Nanobody design against a CENP-V/GFA domain-containing protein

The target is a CENP-V/GFA domain-containing protein from the Leotiomycetes fungi, and the sequence used may be only one domain of it.

Target sequence: MLPLGKPKTITHTYAPLSPEFFSQVEETSAEERTTYEGGCHCGAITFTVTLKWPFPKYTVNSCNCSVCTHNGYLLAYPMRQDVKLSEGAEEKMGSYRWGNKIADHRFCKNCGNSILVDLCRPDAFGETDPRKDMIAINVRNFKDIDLDEMSYTHFDGRSII

Starting nanobody (VHH, 121 residues): QVQLVESGGGSVQAGGSLRLSCAASGVTGKIKFMGWFRQAPGKQREFVAAILVDNDKTYYADSVKGRFTITRDNAKNTMYLQMDSLKPEDTAVYYCNALIREDERTTYGYWGQGTQVTVSS

The two are predicted to dock like this:
């Protein structure tokens, strides 16, 4: 498994609009860090993700904006170094940018499965701020979890345009 | 029903100060997060400042550090943004946001309607 590649350099000030994203930088409690496995439907891309807490203590972001609803995103926000992809996965993922072209929707080129949104080190945070290195990953692709047993933050991304 | 209402916006000369307020009403759950975001014409809404309610830890965008201060009054469910040394680049509609945990598994995010801040040269 290989770490996710370096993001493109970004020259614009950007911060993710989901306020739930900010709660993920809280210090880890006595709860143990938990690693989950996952992958796309066809198996061409597999990954591991380490979260600061196990589900359901880790709250999943359910955003109603069109990108999230059309692409089936339910999001967790690991640090970039805590996401490991199968060898060759970077080349097997497509790329779609929207709006101001900063955030990058990554999907399997073979089966179309939505994998992650690369937030590309938002400029709104200082160089040493750990939030600069967070990404958004699709929890629907995690193995051996029950989506009906998760805790959710319902974010109204649509109403803010 | 939860409502967030911003106030305190207006026009000011560069170098001046404004103090924004965000009052939350209708809250039956636990507020976990309160924050300020802003949106200038033709730009995406951007993060300005936030406070985590459980530990009062604060966060600021680099563009406002040292000039803006976020505080909260627990008794009134009210958050404030003191904005000093204002620049024309701070001109935007400012929105407050809150995350409110309403049961064991469900948290909702709420936005206010926004308040205009205009900083002239």
């Amino acid at each position: 498994m290989l770490p996710l590649g370096k993001p493109k350099t970004i020259t614009h000030t950007y911060a993710p609009l989901s306020p739930e994203f900010f709660s993920q930088v809280e210090e880890t409690s006595a709860e143990e860090r938990t690693t989950y496995e996952g992958g796309c439907h066809c198996g061409a891309i597999t990954f591991t993700v380490t979260l600061k807490w196990p589900f359901p203590k880790y709250t999943v972001n359910s955003c109603n904006c069109s990108v999230c609803t059309h692409n089936g995103y339910l999001l967790a926000y690991p640090m970039r170094q805590d996401v490991k992809l199968s060898e060759g996965a970077e080349e097997k993922m497509g790329s779609y940018r929207w709006g101001n072209k900063i955030a990058d929707h990554r999907f399997c080129k073979n089966c179309g499965n939505s994998i992650l949104v690369d937030l590309c080190r938002p400029d709104a945070f200082g160089e040493t701020d750990p939030r600069k290195d967070m990404i958004a990953i699709n929890v629907r692709n995690f193995k051996d979890i029950d989506l009906d047993e998760m805790s959710y933050t319902h974010f109204d991304g649509r109403s803010i345009i | 029903q939860v409502q967030l209402v911003e106030s305190g916006g207006g026009s000011v000369q560069a170098g001046g100060s404004l103090r924004l307020s965000c009052a939350a009403s209708g809250v039956t759950g636990k507020i976990k997060f309160m924050g300020w975001f802003r949106q200038a014409p033709g730009k995406q809404r951007e993060f300005v400042a936030a406070i985590l309610v459980d530990n009062d830890k604060t966060y600021y965008a680099d563009s406002v550090k040292g000039r803006f201060t976020i505080t909260r009054d627990n008794a009134k469910n009210t958050m404030y943004l003191q904005m000093d040394s204002l620049k024309p680049e701070d001109t935007a509609v400012y929105y407050c946001n809150a995350l409110i945990r309403e049961d064991e598994r469900t948290t909702y995010g709420y936005w206010g309607q926004g308040t205009q801040v205009t900083v002239s040269s």

Both chains are numbered sequentially, without an antibody numbering scheme. The site includes a target strand, S151 to F155, that pairs backbone to backbone with the binder's CDR3 and is preceded by the acidic D148 and E149. The target's P19, F22, F125 and I160 offer nonpolar surface, much of it to the binder's framework. All structures here are computed rather than measured, as is every verdict on whether binding improves, declines or holds. Each mutant is built on and compared with the best design so far, called the template.

The first mutant is L52G+R105Q+T107I+G109R. In the template, L52 grazes target E26, R105 forms a salt bridge with target E149, and the backbones of R105, T107 and G109 hydrogen-bond to the target strand at Y152 and H154. Predicted binding is much weaker, and the binder cannot be placed reliably. Lost charge or crowding along the strand could be responsible, but the replacements cannot be judged separately.

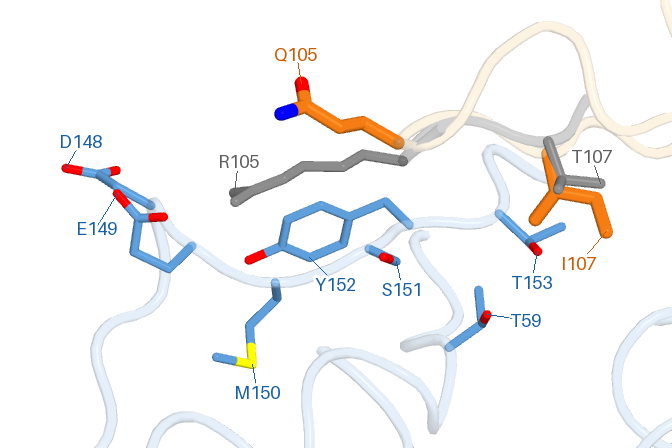
R105Q and T107I are overlaid on the template's pose near target E149, Y152 and T153, with old side chains gray, new ones orange and target residues blue. These views use one predicted model apiece and draw its polar contacts as dashes; only those that persist from model to model count as bonds in the text.

T106H changes a CDR3 threonine that only brushes target Y152 and H154. The replacement is predicted to be helpful and enters the template. The histidine lies against target H154 and hydrogen-bonds to it, so its larger, polar ring probably uses surface that threonine can hardly reach.

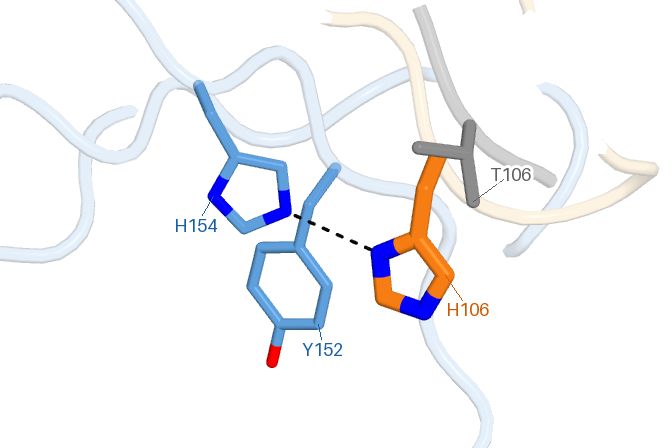
T106H is shown with target Y152 and H154.

R105N replaces the CDR3 arginine that rests on target E149 and pairs with its charge. Predicted binding is weaker. Asparagine keeps the backbone bond to target Y152, but the E149 contacts disappear and the binder shifts. A short, neutral amide seems a poor partner for this acidic loop.

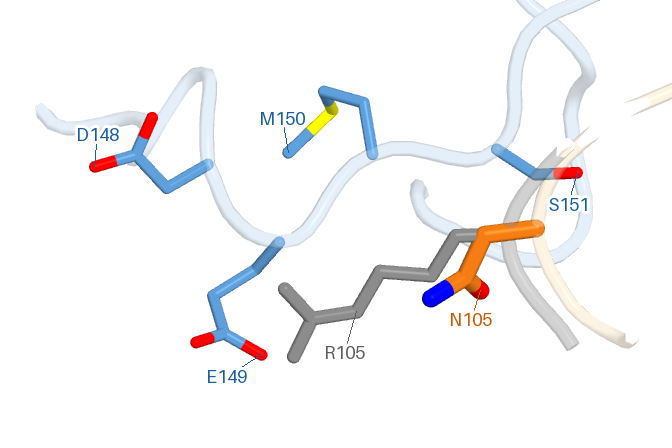
R105N is shown beside target D148 to S151.

K30S+Y59H+N97Y+T107S spans all three CDRs. K30 and N97 have no consistent target contact, Y59 lies against target F22, and T107 touches target T153 while pairing with the strand. The combination is computed to be favorable, and all four replacements are carried forward. H59 keeps the F22 contact and hydrogen-bonds to target R131, Y97 reaches target F155, and S107 preserves the strand pairing without packing against T153. S30 makes no steady contact, while binder D62 gains a backbone bond to target A124. The contacts at 59 and 97 are plausible contributors, though this mutant isolates neither.

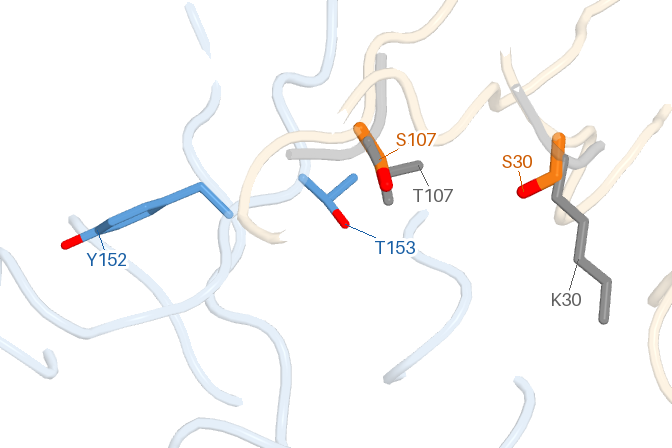
T107S and K30S are shown, with target Y152 and T153.

R105H removes an arginine that now bonds to the backbone of target D148 as well as pairing with E149. The change is predicted to be very harmful. Histidine still touches target E149 and finds the backbone of M150, but the salt bridge is gone, as are distant hydrogen bonds to target N100, A124 and R131. The cost may reflect these wider losses as well as the local one.

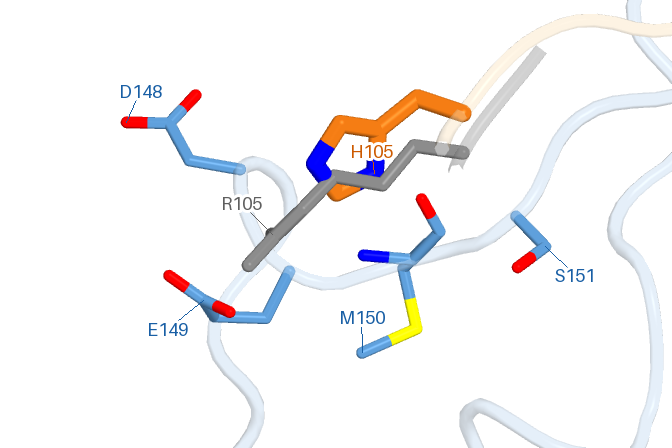
R105H is shown with target D148, E149 and M150.

H59Q alters the CDR2 histidine that sits against target F22 and R131 and hydrogen-bonds to the latter. This is computed to be unfavorable. Glutamine retains only the F22 contact, the binder moves, and its D62 loses the bond to target A124. The rigid ring probably presents a hydrogen-bond acceptor to R131 better than a flexible amide does.

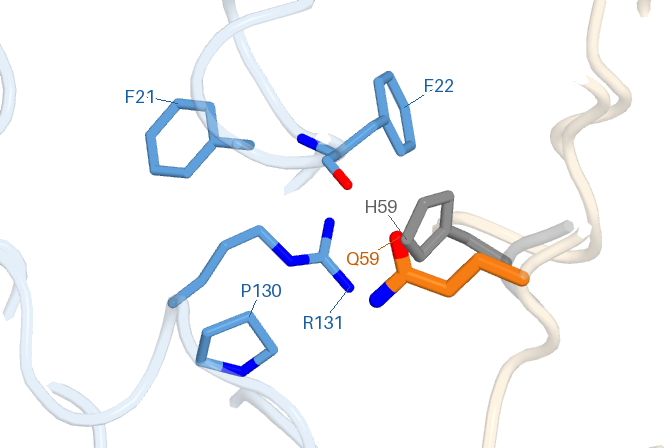
H59Q is shown with target F21, F22, P130 and R131.

F33M changes the CDR1 residue lying on target P19 and F22. Predicted binding is stronger, and M33 joins the template. Methionine keeps both contacts and adds target L17, while the binder's framework residues F37 and R45 gain contacts with target I160 and S159, respectively. A flexible nonpolar chain may follow this uneven patch better than a flat ring, letting the framework settle closer.

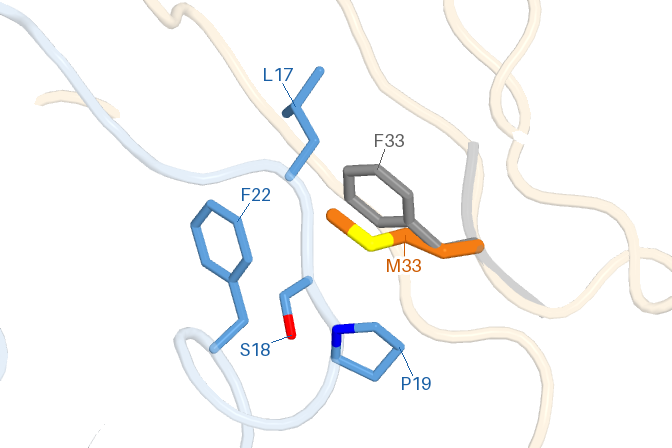
F33M is shown with target L17, P19 and F22.

R105H is next made on the M33 template, where the arginine still engages target D148 and E149. This time it is predicted to be harmless, though with no gain the template keeps R105. Histidine again trades the salt bridge for a bond to the backbone of target M150, but the distant changes differ and include a new contact between binder L52 and target P19. Tolerance of histidine appears to depend on the rest of the interface, since its own contacts do not explain the differing outcomes.

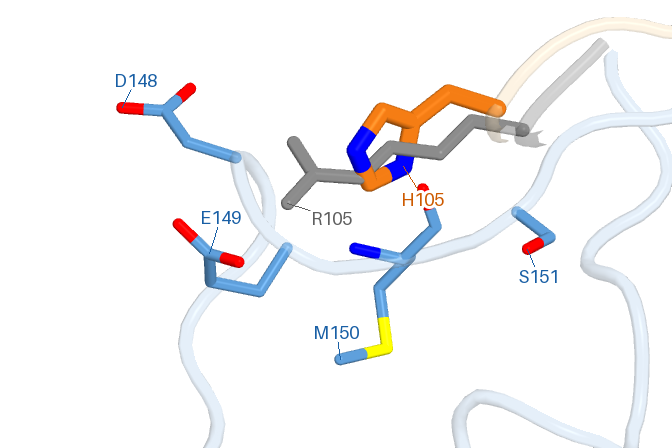
R105H is shown beside target D148 to S151.

R105M puts a long, uncharged chain in place of the same arginine and its bonds to target D148 and E149. Predicted binding is much weaker. Methionine touches E149 and keeps the backbone pairing with target Y152, yet the binder shifts and several framework contacts are lost. Length without polar bonding is apparently not enough here.

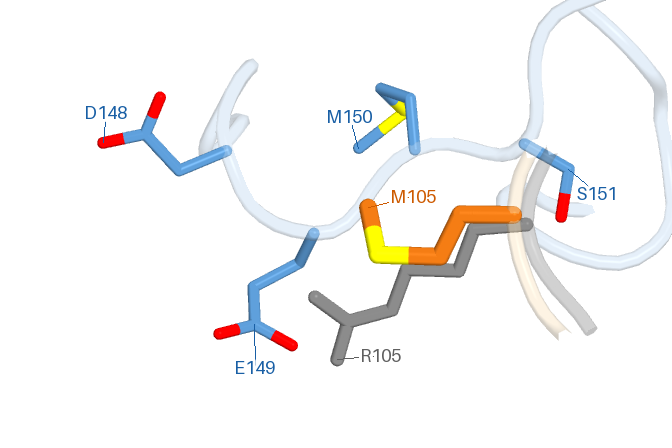
R105M is shown with target D148, E149 and M150.

R105K exchanges the guanidinium group facing target D148 and E149 for an amine. Predicted binding is essentially unchanged, and arginine stays. Lysine reproduces both the salt bridge and the bond to the D148 backbone, which suggests that a positive charge on a long chain is what suits this loop.

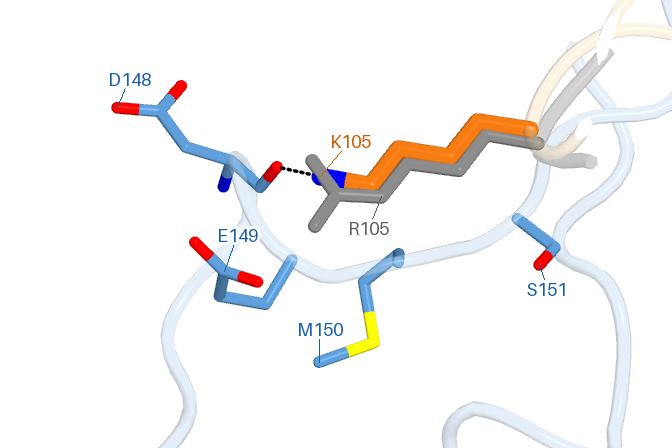
R105K is shown beside target D148 to S151.

Y97N restores the starting residue at the base of CDR3, where tyrosine now touches target L17. The reversal is computed to be neutral, and the template retains Y97. Asparagine also contacts L17, with some rearrangement elsewhere. The aromatic ring thus seems dispensable, at least alongside M33.

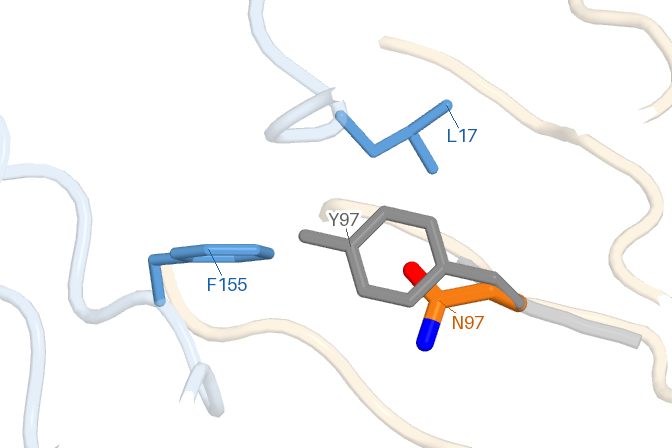
Y97N is shown with target L17 and F155.

H59G+Y97S+L99M+S107D alters the residues that meet the target at F22 and R131, at L17, at P19 and T153, and along the strand backbone, respectively. The set is predicted to be very harmful. D107 keeps the pairing and adds a hydrogen bond to target T153, but G59 and M99 make only glancing contact, S97 has no steady partner, and the binder shifts. Lost packing probably outweighs the added bond, although no single replacement can be blamed.

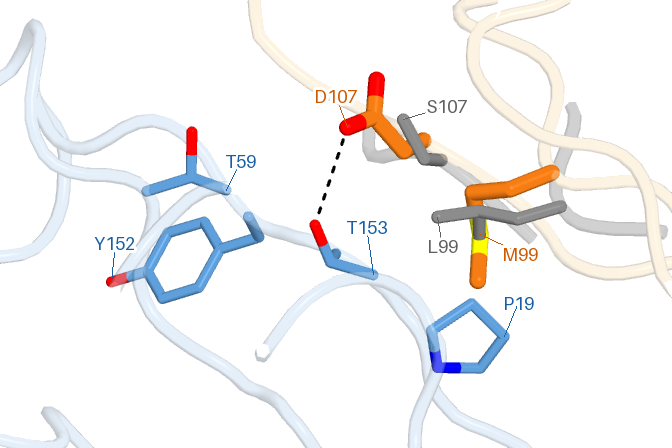
S107D and L99M are shown with target P19, Y152 and T153.

L99G removes the CDR3 side chain that spans target P19 and T153. Predicted binding is far weaker. Glycine merely grazes target E20, and in the displaced binder M33 leaves target F22 while F37 leaves target L17 and I160. Leucine likely acts as a nonpolar wedge between the P19 patch and the strand, holding its neighbors in position.

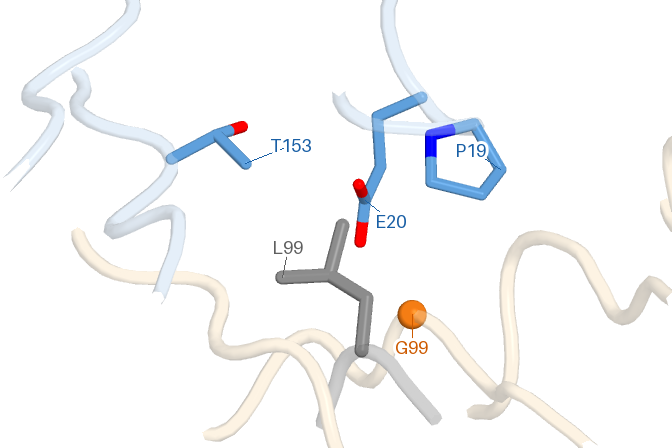
L99G is shown with target P19, E20 and T153.

Y97F takes the hydroxyl off the tyrosine that contacts target L17. This is computed to be strongly unfavorable. The ring now lies on target P19 and F155, the binder moves, and its K57 and W111 lose their bonds to target E27 and D156, respectively. Because asparagine is tolerated here, the likely need is for a polar group, without which the ring may seek other nonpolar surface.

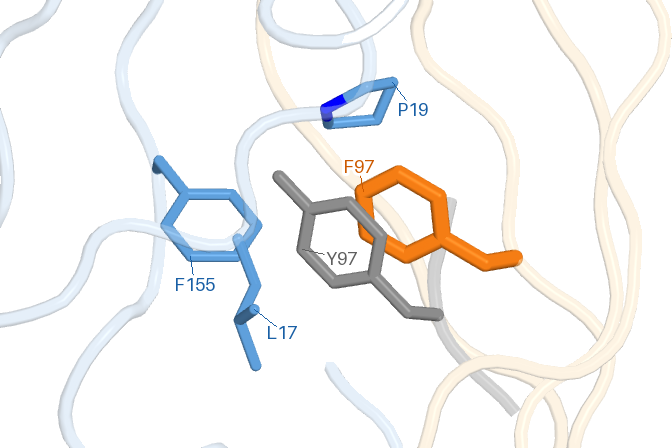
Y97F is shown with target L17, P19 and F155.

Y108W enlarges the CDR3 aromatic residue that rests against target H154. Much weaker binding is predicted. Tryptophan still touches H154, but the binder is repositioned and its F37, R45 and F47 lose contacts with target I160, S159 and A15, respectively. The bulkier ring may not fit without moving the framework.

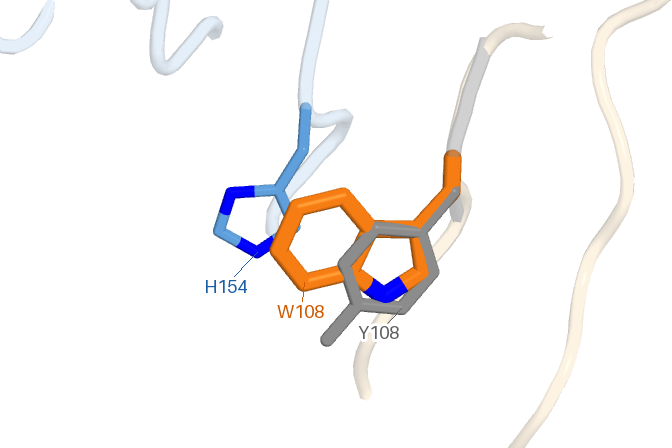
Y108W is shown with target H154.

Y108F keeps the size of the ring lying on target H154 and removes its hydroxyl. The replacement is predicted to be very harmful. The H154 contact survives, while binder F47 exchanges target A15 and F125 for L17. Local contacts do not explain so large an effect, though both replacements at 108 lack the tyrosine hydroxyl, which hints that it matters.

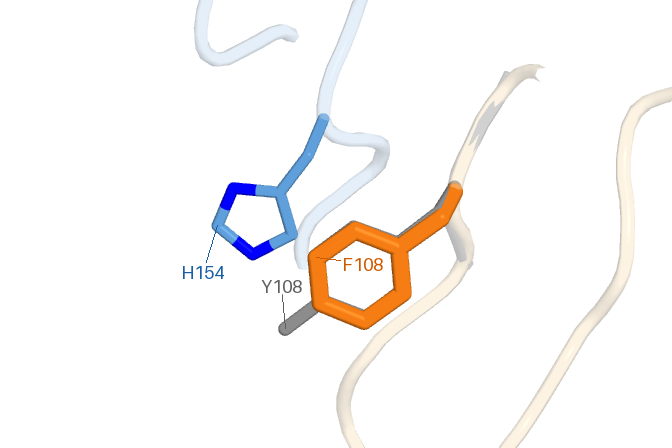
Y108F is shown beside target H154.

M33Y places a polar aromatic ring where methionine touches target L17, P19 and F22. The change is computed to be highly unfavorable. Tyrosine hydrogen-bonds to the backbone of target P19 and E20 but gives up L17 and F22, and the binder shifts. As phenylalanine also reaches F22, the hydroxyl may be drawing the ring away from packing that is worth more than the new bonds.

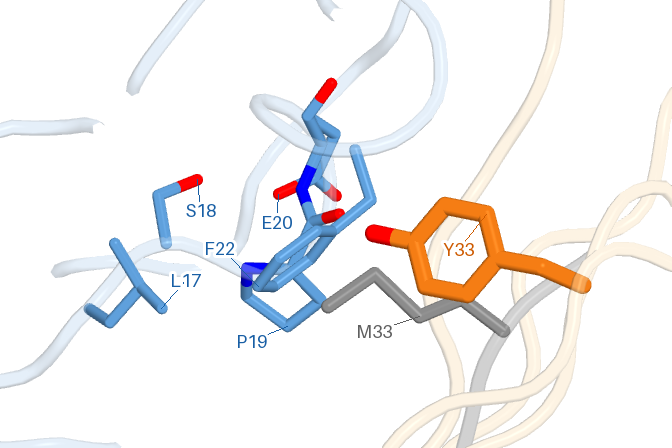
M33Y is shown with target L17, P19, E20 and F22.

H59Q+R105L+H106L+G109Q changes the side chains that bond to target R131, E149 and H154, along with the glycine that pairs with the H154 backbone. Predicted binding is far weaker, and no dependable arrangement of the complex emerges. H59Q is already unfavorable alone, and the leucines cannot make the side-chain bonds they replace, so several losses probably add up.

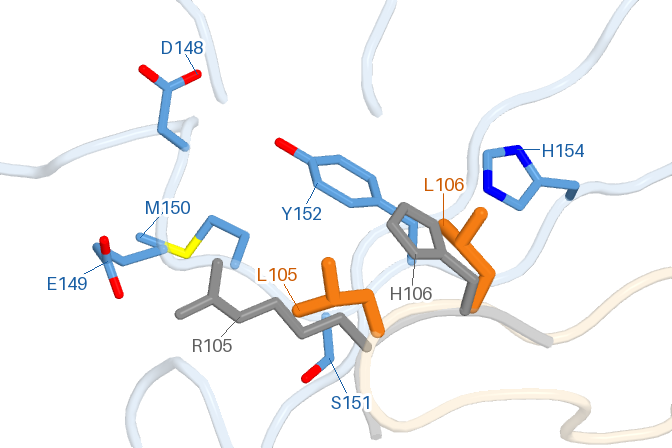
R105L and H106L are overlaid on the template's pose near target D148, E149, Y152 and H154.

The best design overall is K30S+F33M+Y59H+N97Y+T106H+T107S. Its interface is modelled with confidence, and its predicted binding is much stronger than that of the starting nanobody.

Final sequence: QVQLVESGGGSVQAGGSLRLSCAASGVTGSIKMMGWFRQAPGKQREFVAAILVDNDKTHYADSVKGRFTITRDNAKNTMYLQMDSLKPEDTAVYYCYALIREDERHSYGYWGQGTQVTVSS

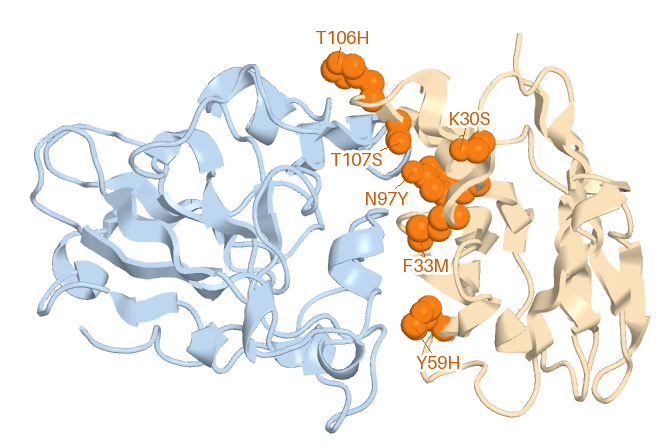
The whole final complex is shown with the target pale blue, the binder pale orange and the side chains that differ from the start as orange spheres.

The predictions favor a binder whose CDR3 pairs with target Y152 and H154 through the backbones of positions 105, 107 and 109. Along that stretch they prefer arginine or lysine at 105 for the acidic loop, with histidine at 106 and tyrosine at 108 against target H154. Serine suffices at 107, and glycine is the cautious choice at 109, where replacements appear only in combinations. Against the target's L17, P19 and F22, the favored residues are a flexible, nonpolar methionine at 33, leucine at 99, and tyrosine or asparagine at 97. Histidine at 59 links target F22 and R131, while the binder's F37, R45, F47, D62 and W111 supply a broad framework contact.

The predictions argue against uncharged residues at 105, where even histidine is tolerated in only one setting. They also disfavor tyrosine at 33, glutamine at 59, phenylalanine at 97, glycine at 99, and phenylalanine or tryptophan at 108. An added hydrogen bond is not expected to help if it comes at the cost of nonpolar packing and moves the framework out of place.